# An antibody Fv against a TrmB-domain protein

The starting design is an antibody Fv that sits across helices, loops and a short stretch of strand on its target, a transcription regulator TrmB N-terminal domain-containing protein. Every structure and effect described here is computed, and none rests on measurement.

Target sequence: MKGKRIHVADTLISLGLGRPVARTLAYLNTVYEATSYELGTVTGLPQPEVSIVMRQLKEHDWINEREEKKQGKGRPYKIYTLKVGFKDIITQLENQQRNAVEEVQARIKRLKELGK

Starting design: VH: EVKLHQSGAELVNPGASVKISCKAPGYTKTRLIIEWVKQRPGHGLEWIGEINFYEGETNYNEKFKDKATFTADTSSNTAYMQLSSLTSDDSAVYYCAKSLPRYWGQGTTVTVSS VL: DIELTQSPSSMYASLGERVTITCKASQDIDGAINWFQQKPGKSPKTLIYHFILLLDGVPSRFSGSGSGQDYSLIISSLEFEDMGIYYCLQGYYDPMTFGGGTKLELK

Computed backbone of the complex, before any changes:
């Protein structure tokens, strides 16, 4: 029996996401918000890898990022939230795959026309 | 620092229904899962289920699937749990909670008259 | 359903004493355990989430540890306000389940 986070991550991996990204999304799907430290702890990723993952998620426009400073002490730290629902992420992944297939088909059709 | 505020105590007759509210402050934007939990002396704590506040999706513990119904009103930032066909076994304190959960409401005591 | 077995069910400890409460899951829950305290007539107050992460505002004398199926809540130096019942919970598998509680009383 797989826990729900592992099952979600495996499904995302089967749709083409890298394992670190998929595991991070699976956790974010269960919480309202998370810090970089929390994400590293939950996923087992070193902080530099967490940063890389979060940059990728931000490029997809799937997360919001904010900085917060507790009680005026120390350096501000980053807090992340999902910007979109899990169903929306799946839909975007499906659309990306569909568009890639259509692009390949269009290039093949163009090559066939040039060969004539 | 988001606090959940629940509706007040209920004294109800057997066979009736009751609706408990759980208000989340308007800080939450896109992802809010509200958990519902039952606590009775001698029976510990039991998870009733959860609702995705903005998407409306529900996930019920099979034990409570015919007892509880979750709804959410995004315009008022309020989640609801309705308990139907009340019996003395439904007398308990009911909590809403969020984020894993990390944050709990103050609880709503439901007493079903014998 | 995942069973969470807390030990002990109750205990007495002195002020300043180190207290350890354990929670054993019937399956590996990958660190997905929370600890909360409940005082009589009050709502739960979360102390630790994901086995080791301290919630903001919780005193640093509280800590968590563990892996796999075995988890602990540790109070490094017991204070008077720490009396109450302590619970573990897991939300890794549906349904979410709770430990039976540990009642902590001062000697």
């Amino acid at each position: 029996m797989k826990g729900k986070r592992i099952h979600v991550a495996d499904t995302l991996i089967s749709l083409g996401l890298g394992r670190p990204v998929a595991r991070t999304l699976a956790y974010l799907n269960t919480v309202y918000e998370a810090t970089s430290y929390e994400l590293g702890t939950v996923t087992g990723l070193p902080q530099p890898e967490v940063s890389i993952v979060m940059r990728q998620l931000k490029e997809h426009d799937w997360i919001n990022e904010r900085e917060e400073k507790k009680q005026g002490k120390g350096r501000p730290y980053k807090i992340y939230t999902l910007k979109v629902g899990f169903k929306d992420i799946i839909t975007q992944l499906e659309n990306q795959q569909r568009n890639a297939v259509e692009e390949v088909q269009a290039r093949i059709k163009r090559l066939k026309e040039l060969g004539k | 620092e988001v606090k959940l505020h629940q509706s007040g105590a209920e004294l109800v007759n057997p066979g009736a229904s009751v609706k408990i509210s759980c208000k989340a402050p308007g800080y939450t934007k896109t992802r809010l899962i509200i958990e519902w939990v039952k606590q009775r002396p001698g029976h510990g704590l039991e998870w009733i289920g959860e609702i995705n506040f903005y998407e409306g999706e529900t996930n019920y513990n099979e034990k409570f699937k015919d007892k509880a119904t979750f709804t959410a009103d995004t315009s008022s930032n309020t989640a609801y749990m309705q308990l139907s066909s009340l019996t003395s076994d439904d007398s308990a304190v009911y909590y809403c909670a969020k984020s894993l959960p990390r944050y709990w409401g103050q609880g709503t005591t439901v007493t079903v008259s014998s | 359903d995942i069973e969470l077995t807390q030990s002990p069910s109750s205990m007495y400890a002195s002020l300043g004493e180190r207290v350890t409460i354990t929670c054993k899951a019937s399956q590996d829950i990958d660190g997905a355990i929370n600890w909360f305290q409940q005082k009589p007539g009050k709502s739960p107050k979360t102390l630790i989430y994901h086995f080791i992460l301290l919630l903001d505002g919780v005193p640093s004398r509280f800590s968590g540890s563990g892996s796999g199926q075995d988890y602990s809540l540790i109070i490094s130096s017991l204070e008077f306000e720490d009396m109450g019942i302590y619970y573990c919970l897991q939300g890794y598998y549906d349904p979410m389940t709770f430990g039976g509680g540990t009642k902590l009383e001062l000697k």

Binder residues carry HC or LC, for heavy or light chain, and unprefixed residues belong to the target. Numbering is sequential along each chain.

CDR-H1 and CDR-H3 meet the target around N29 to E33, with CDR-H1 also reaching L82, while CDR-H2 pairs with K87. CDR-L2 lies against the helix bearing E38, and CDR-L3 follows the target's N-terminus. Each design is built on the best so far, called the incumbent.

## The central loop and its flanks

The first design combines HC L100P, HC R102N and LC Y92T. Originally, the leucine rests on V31, the arginine bonds to E38 and the E33 backbone, and the tyrosine covers G3, R5 and I6 while pairing backbones with K4. Predicted binding is greatly reduced. No reliable placement emerges, so lost charge pairing and packing are only plausible causes.

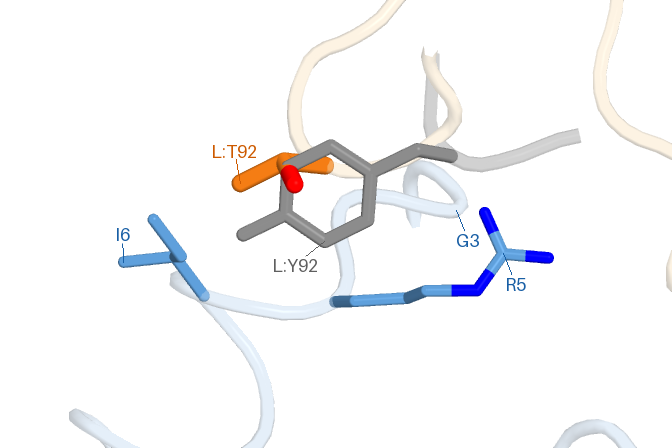
LC Y92T is shown near G3, R5 and I6, with the old side chain gray, the new one orange and target residues blue. Each close-up shows one of several predicted models, with close polar atoms joined by dashes; some don't hold up in repeat predictions, and the text doesn't count them.

HC E57D shortens the acid paired with K87, and HC S99D replaces a serine that grazes Y32. The pair is predicted to be helpful and gives a new incumbent. HC D57 keeps the salt bridge, while HC D99 lies against Y32 and hydrogen-bonds to its backbone. That added grip may explain the gain, although neither mutation is tested alone.

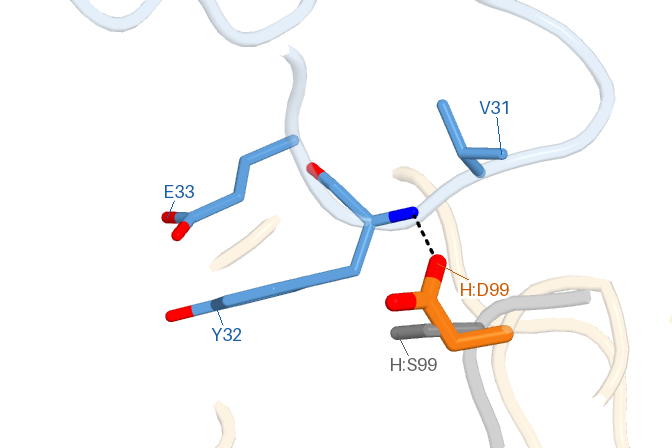
HC S99D appears beside V31, Y32 and E33.

Next come HC T28D, HC R31Q, LC G91N and LC Y92F. The threonine has no lasting contact, the arginine hydrogen-bonds to N29, the glycine now only brushes K4, and the tyrosine meets G3, K4 and I6. The set is computed to be favorable, and all four are carried forward. HC Q31 keeps the N29 bonds and adds packing on L82, LC F92 preserves its predecessor's contacts, and the other two touch lightly. HC E55 also engages G85 and the K87 backbone, suggesting a better-seated heavy chain.

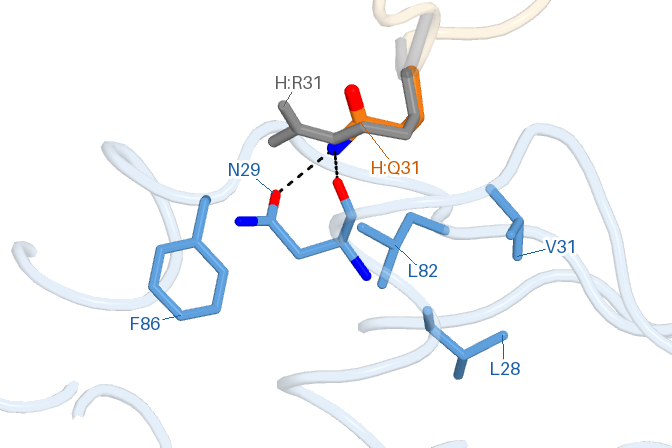
HC R31Q is drawn with N29, V31 and L82.

## The N-terminus and neighboring contacts

HC I33V and LC N91R alter residues in faint contact. They come with LC Y93K, replacing a ring laid along M1, K2 and G3, and LC D94Y, replacing an acid paired with K4. This design is predicted to be severely damaging. The binder shifts, LC K93 loses contact, and LC Y94 bonds to R5. Even HC E50 loses a salt bridge to K4. Added positive charge probably suits this basic segment poorly.

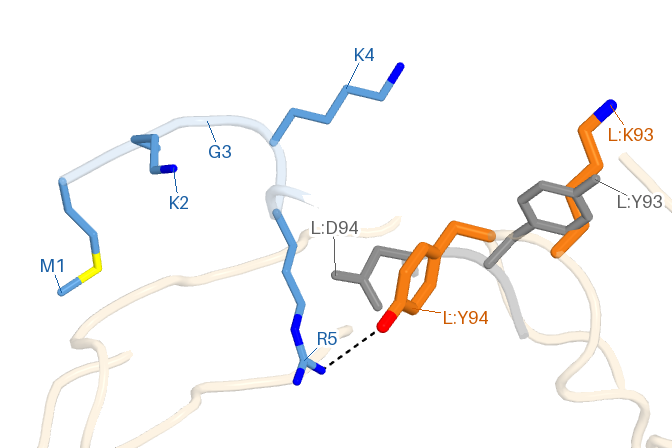
LC Y93K and LC D94Y are shown with M1 through R5.

HC D99G removes the side chain at V31 and the Y32 backbone, while LC Y49M replaces a framework ring resting on E38. Predicted binding is reduced. The glycine merely skims T30 and V31, and the methionine Y27. Either loss of contact could be responsible.

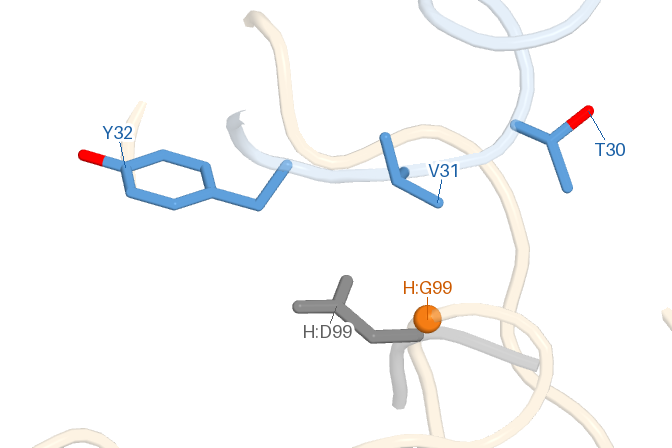
HC D99G is seen beside T30, V31 and Y32.

Another design joins HC Y27W, at a ring against Y32, to LC A32H, at a light contact with R5. It also includes LC Y93H and LC D94S, changing residues that hold M1 through K4. The result is computed to be strongly unfavorable. LC H32 gains a hydrogen bond to R5, but the other new residues hardly reach the target, and K4 loses its salt bridges and backbone pairing. The new bond apparently cannot offset these losses.

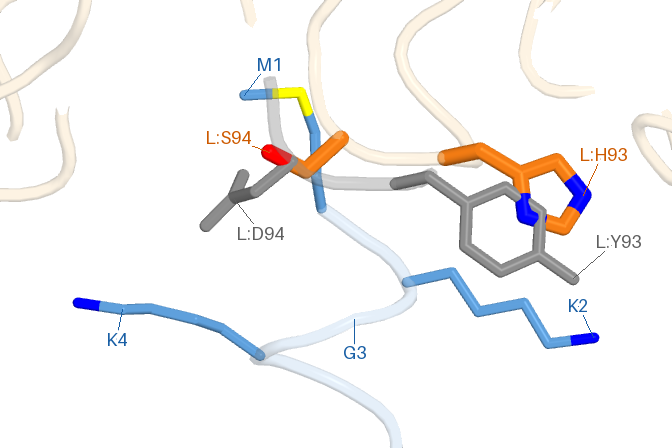
LC Y93H and LC D94S appear with M1, K2, G3 and K4.

## CDR-H1 and the target strand

HC T30A replaces a threonine that bonds to the L82 backbone and touches K83 and V84. Its companion, LC I52V, trims a residue grazing T41. The pair is predicted to be harmless, but the incumbent stays. The valine still grazes T41 and the alanine only brushes L82, suggesting that the threonine's contacts are dispensable.

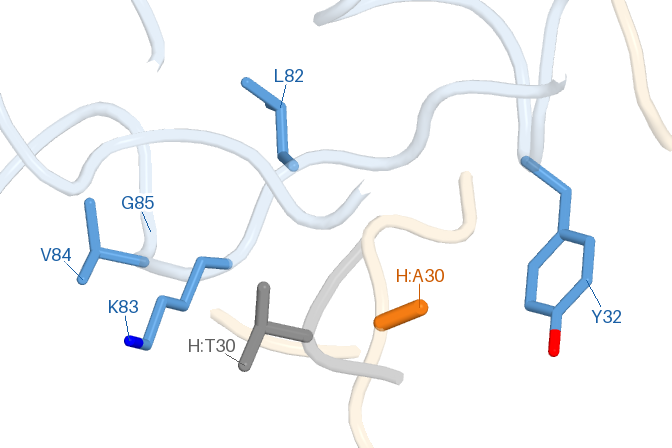
HC T30A is shown near L82, K83 and V84.

HC T30A returns at that same threonine, now with HC K29S and LC L55E. The lysine lies on Y32 and T81, close to the like charge of R66, and the leucine has no stable contact. Predicted binding is improved, and this design becomes the incumbent. HC S29 keeps the packing and bonds to the Y32 backbone. HC A30 now pairs backbones with L82 and nestles against L82 through V84, while LC E55 stays out of contact. Since the alanine gives no gain in the preceding design, relief of repulsion and a closer CDR-H1 fit are likely reasons, though LC E55 may contribute.

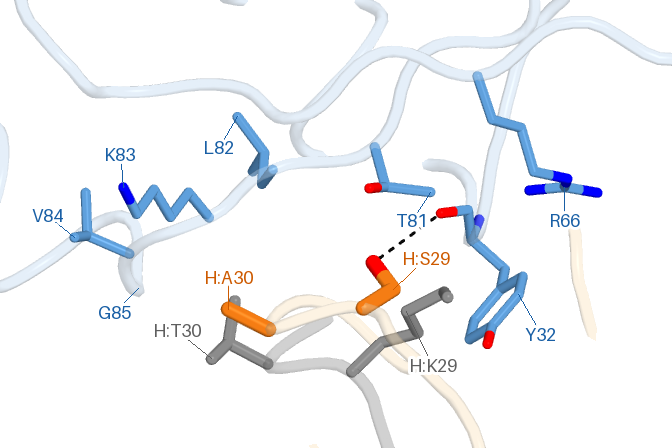
HC T30A and HC K29S are drawn with Y32, R66, T81 and L82.

HC D28K and HC Q31L change residues bonded to Y32 and N29, respectively. Alongside them, LC N91Q alters a faint R5 contact, and LC F92L a residue meeting G3, K4 and I6. Predicted binding is essentially unchanged, and none is kept. Both leucines give up hydrogen bonds but find new packing, LC Q91 bonds to R5, and HC K28 retains its bond to Y32 while approaching R66. Gains and losses may cancel.

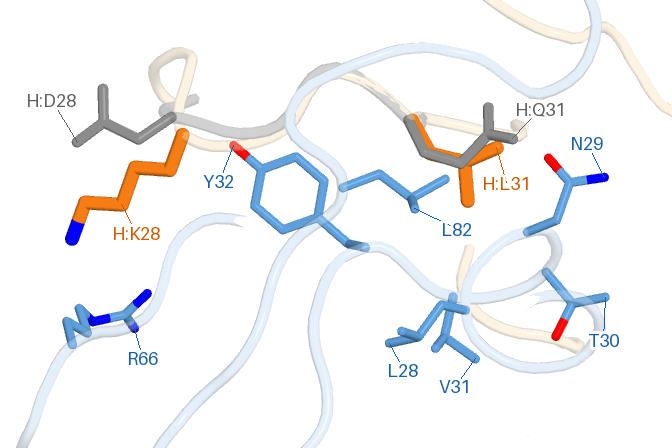
HC Q31L and HC D28K appear with N29, Y32, R66 and L82.

## CDR-L2 and the heavy-chain loops

HC Y27H and HC D28P alter residues holding Y32, HC E55K reverses an acid bonded to the F86 and K87 backbone, and LC L53F enlarges a residue on Y37, E38 and T41. Together they are predicted to be very harmful. HC H27 still meets Y32, LC F53 adds V42 and HC K55 pairs with D88, but the bonds made by HC D28 and HC E55 vanish. Proline lacks an amide hydrogen and lysine's charged tip cannot accept hydrogen bonds, which may explain the cost.

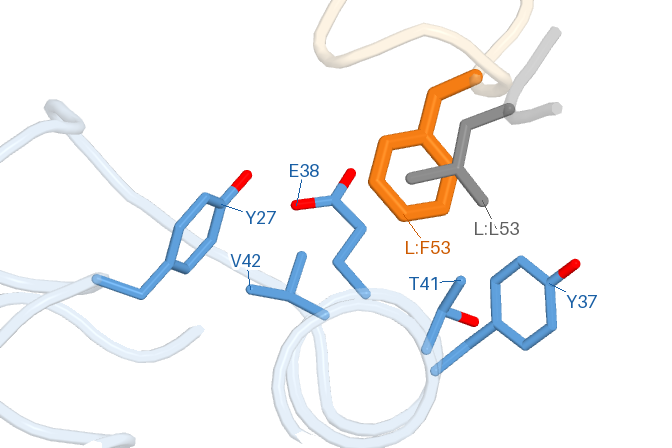
LC L53F is shown with Y37, E38, T41 and V42.

LC I29V, LC I33L and LC F51S replace residues with no persistent target contact. They are predicted to be tolerated, leaving the incumbent in place. The new residues also stay clear, and added packing by HC L100 on Y27 and LC I52 on T41 brings no evident benefit.

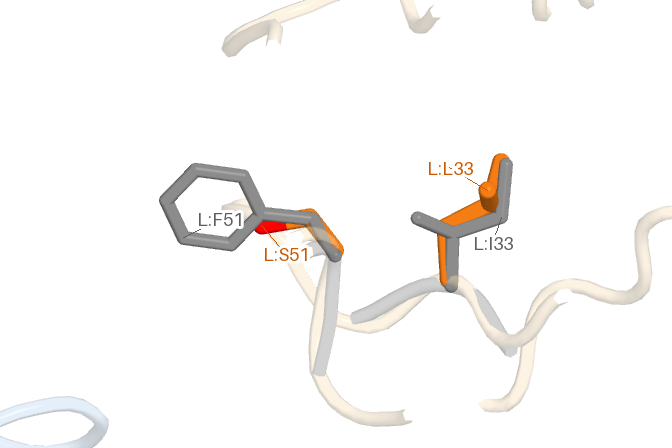
LC F51S and LC I33L have no target residue near enough to draw.

HC Y27F, HC Q31L, HC I33K and HC D99W all change residues facing N29 through Y32, where the glutamine and aspartate supply hydrogen bonds. Predicted binding is sharply reduced. Those bonds disappear, as do those from HC D28 and HC S29 to Y32, although both new rings pack there. HC Q31L is tolerated in an earlier combination, so the bulky tryptophan or the new lysine seems the likelier cause.

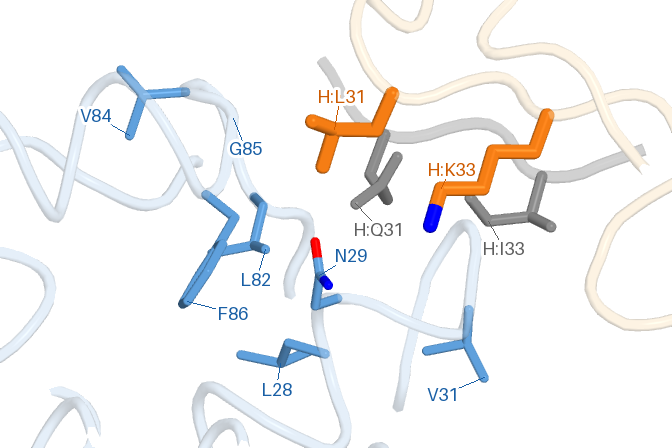
HC Q31L and HC I33K are drawn with N29, L82 and G85.

HC D99E lengthens the acid at V31 and Y32, and LC N91Y enlarges a residue that skims R5. This pair is computed to be highly unfavorable. Both keep their predecessors' contacts, which therefore leave the loss unexplained.

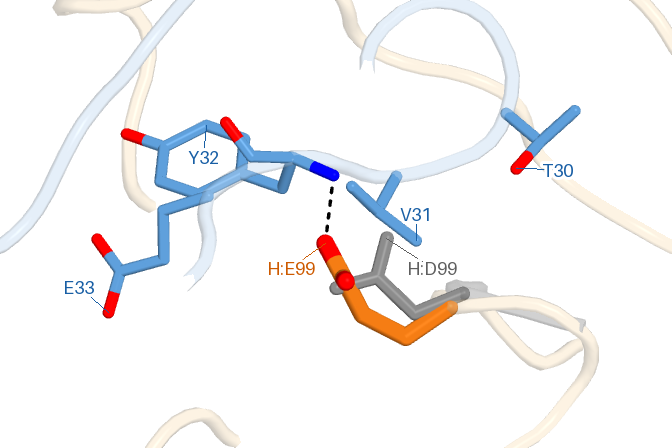
HC D99E appears beside T30 through E33.

## The periphery and the K87 edge

LC I29V and LC I33L, at positions lacking steady contact, are now tried as a pair. Predicted binding is about the same, and the incumbent stands. Neither new residue engages the target, which fits a conservative exchange outside the interface.

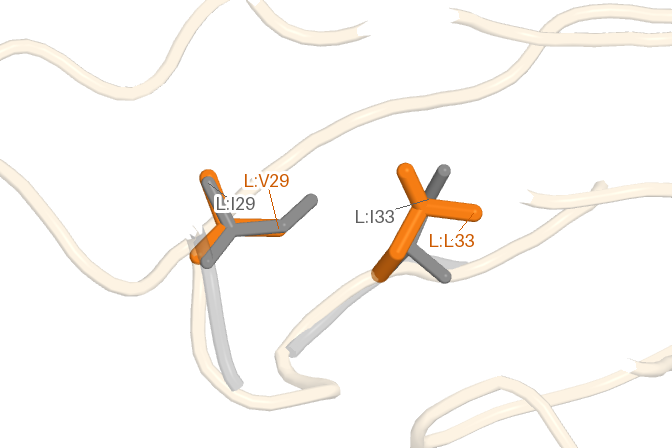
LC I29V and LC I33L are shown with no target residue in drawing range.

LC I33L is then paired with LC F51S, also off the contact surface. The design is predicted to be harmless and is not adopted. Neither residue gains a partner, and new contacts from HC D28 to Y32 and LC I52 to T41 seem to matter little.

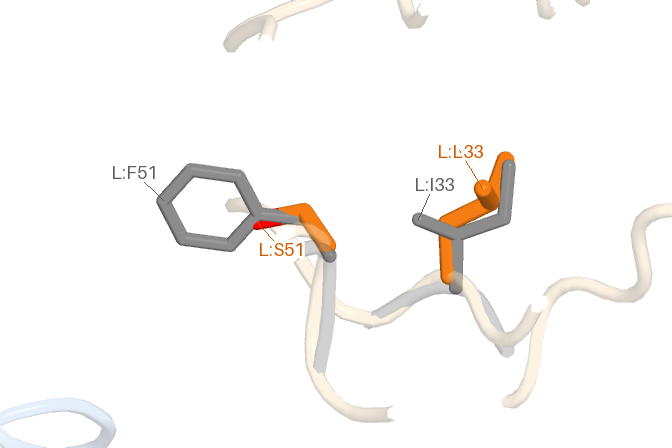
LC F51S and LC I33L appear without nearby target residues.

HC Y27V and LC F92T remove the rings lying on Y32 and on G3 and I6, while HC E55Y replaces the acid at F86 and K87. The combination is predicted to be very damaging. HC Y55 bonds along the backbone from G85 to D88, but HC V27 scarcely reaches Y32 and LC T92 keeps only its backbone bond to K4. The lost packing probably outweighs the added bonds.

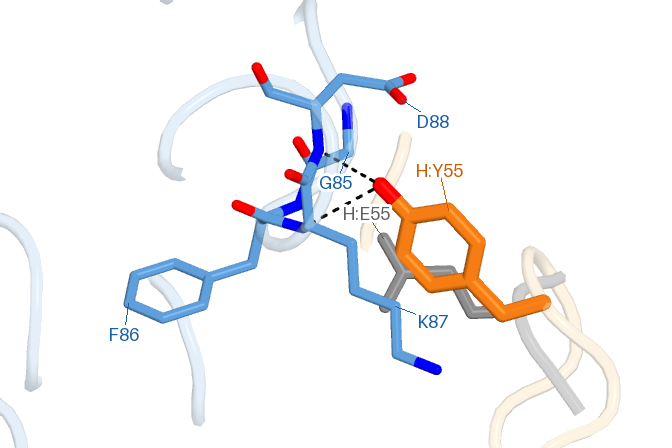
HC E55Y is drawn with G85, F86, K87 and D88.

HC P101A and LC I29V replace residues that make no sustained contact. Predicted binding is effectively unchanged, so the incumbent remains. Neither replacement engages the target, and CDR-H3 appears not to need the proline's rigidity.

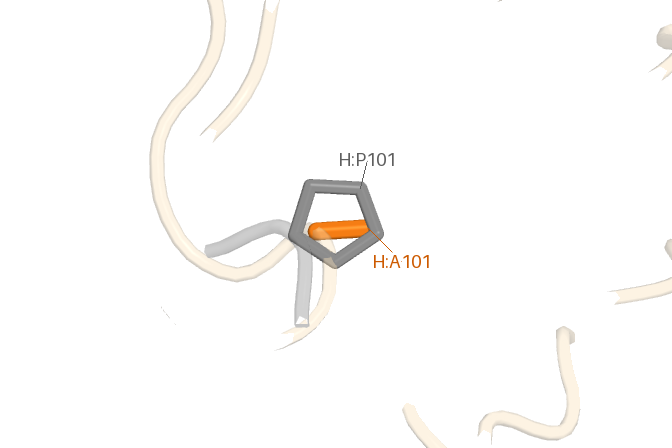
HC P101A is shown with no target residue close by.

## What the target asks of a binder

The best design is the eighth, carrying HC T28D, HC K29S, HC T30A, HC R31Q, HC E57D, HC S99D, LC L55E, LC G91N and LC Y92F. Its predicted binding is greatly improved over the start, and its interface is modelled with confidence.

Final design: VH: EVKLHQSGAELVNPGASVKISCKAPGYDSAQLIIEWVKQRPGHGLEWIGEINFYEGDTNYNEKFKDKATFTADTSSNTAYMQLSSLTSDDSAVYYCAKDLPRYWGQGTTVTVSS VL: DIELTQSPSSMYASLGERVTITCKASQDIDGAINWFQQKPGKSPKTLIYHFILLEDGVPSRFSGSGSGQDYSLIISSLEFEDMGIYYCLQNFYDPMTFGGGTKLELK

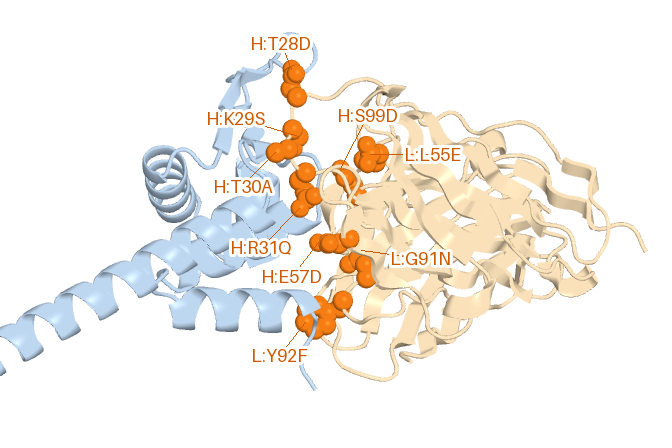
The final complex shows the target in pale blue and the binder in pale orange, with side chains that differ from the start as orange spheres.

Because mutations come in groups, preferences at single positions are inferences. Around Y32 and L82, the predictions favor compact residues that approach the target's backbone: HC S29, HC A30 and HC D99. Beside them sit an aromatic ring at HC Y27 and a neutral amide at HC Q31.

The basic patches favor acids, with HC E50 and LC D94 at K4, HC E55 and HC D57 at K87, and LC D56 at K70. The N-terminus also favors the ring of LC Y93 and a sizeable hydrophobic residue at LC position 92. On the E38 helix, the best design retains the charge of HC R102 and the packing of LC Y49, LC H50 and LC L53.

The predictions argue against adding positive charge near K4 or K87, placing threonine at LC position 92, and removing or enlarging the HC D99 side chain. They favor preserving these established contacts over trading them for new hydrogen bonds elsewhere.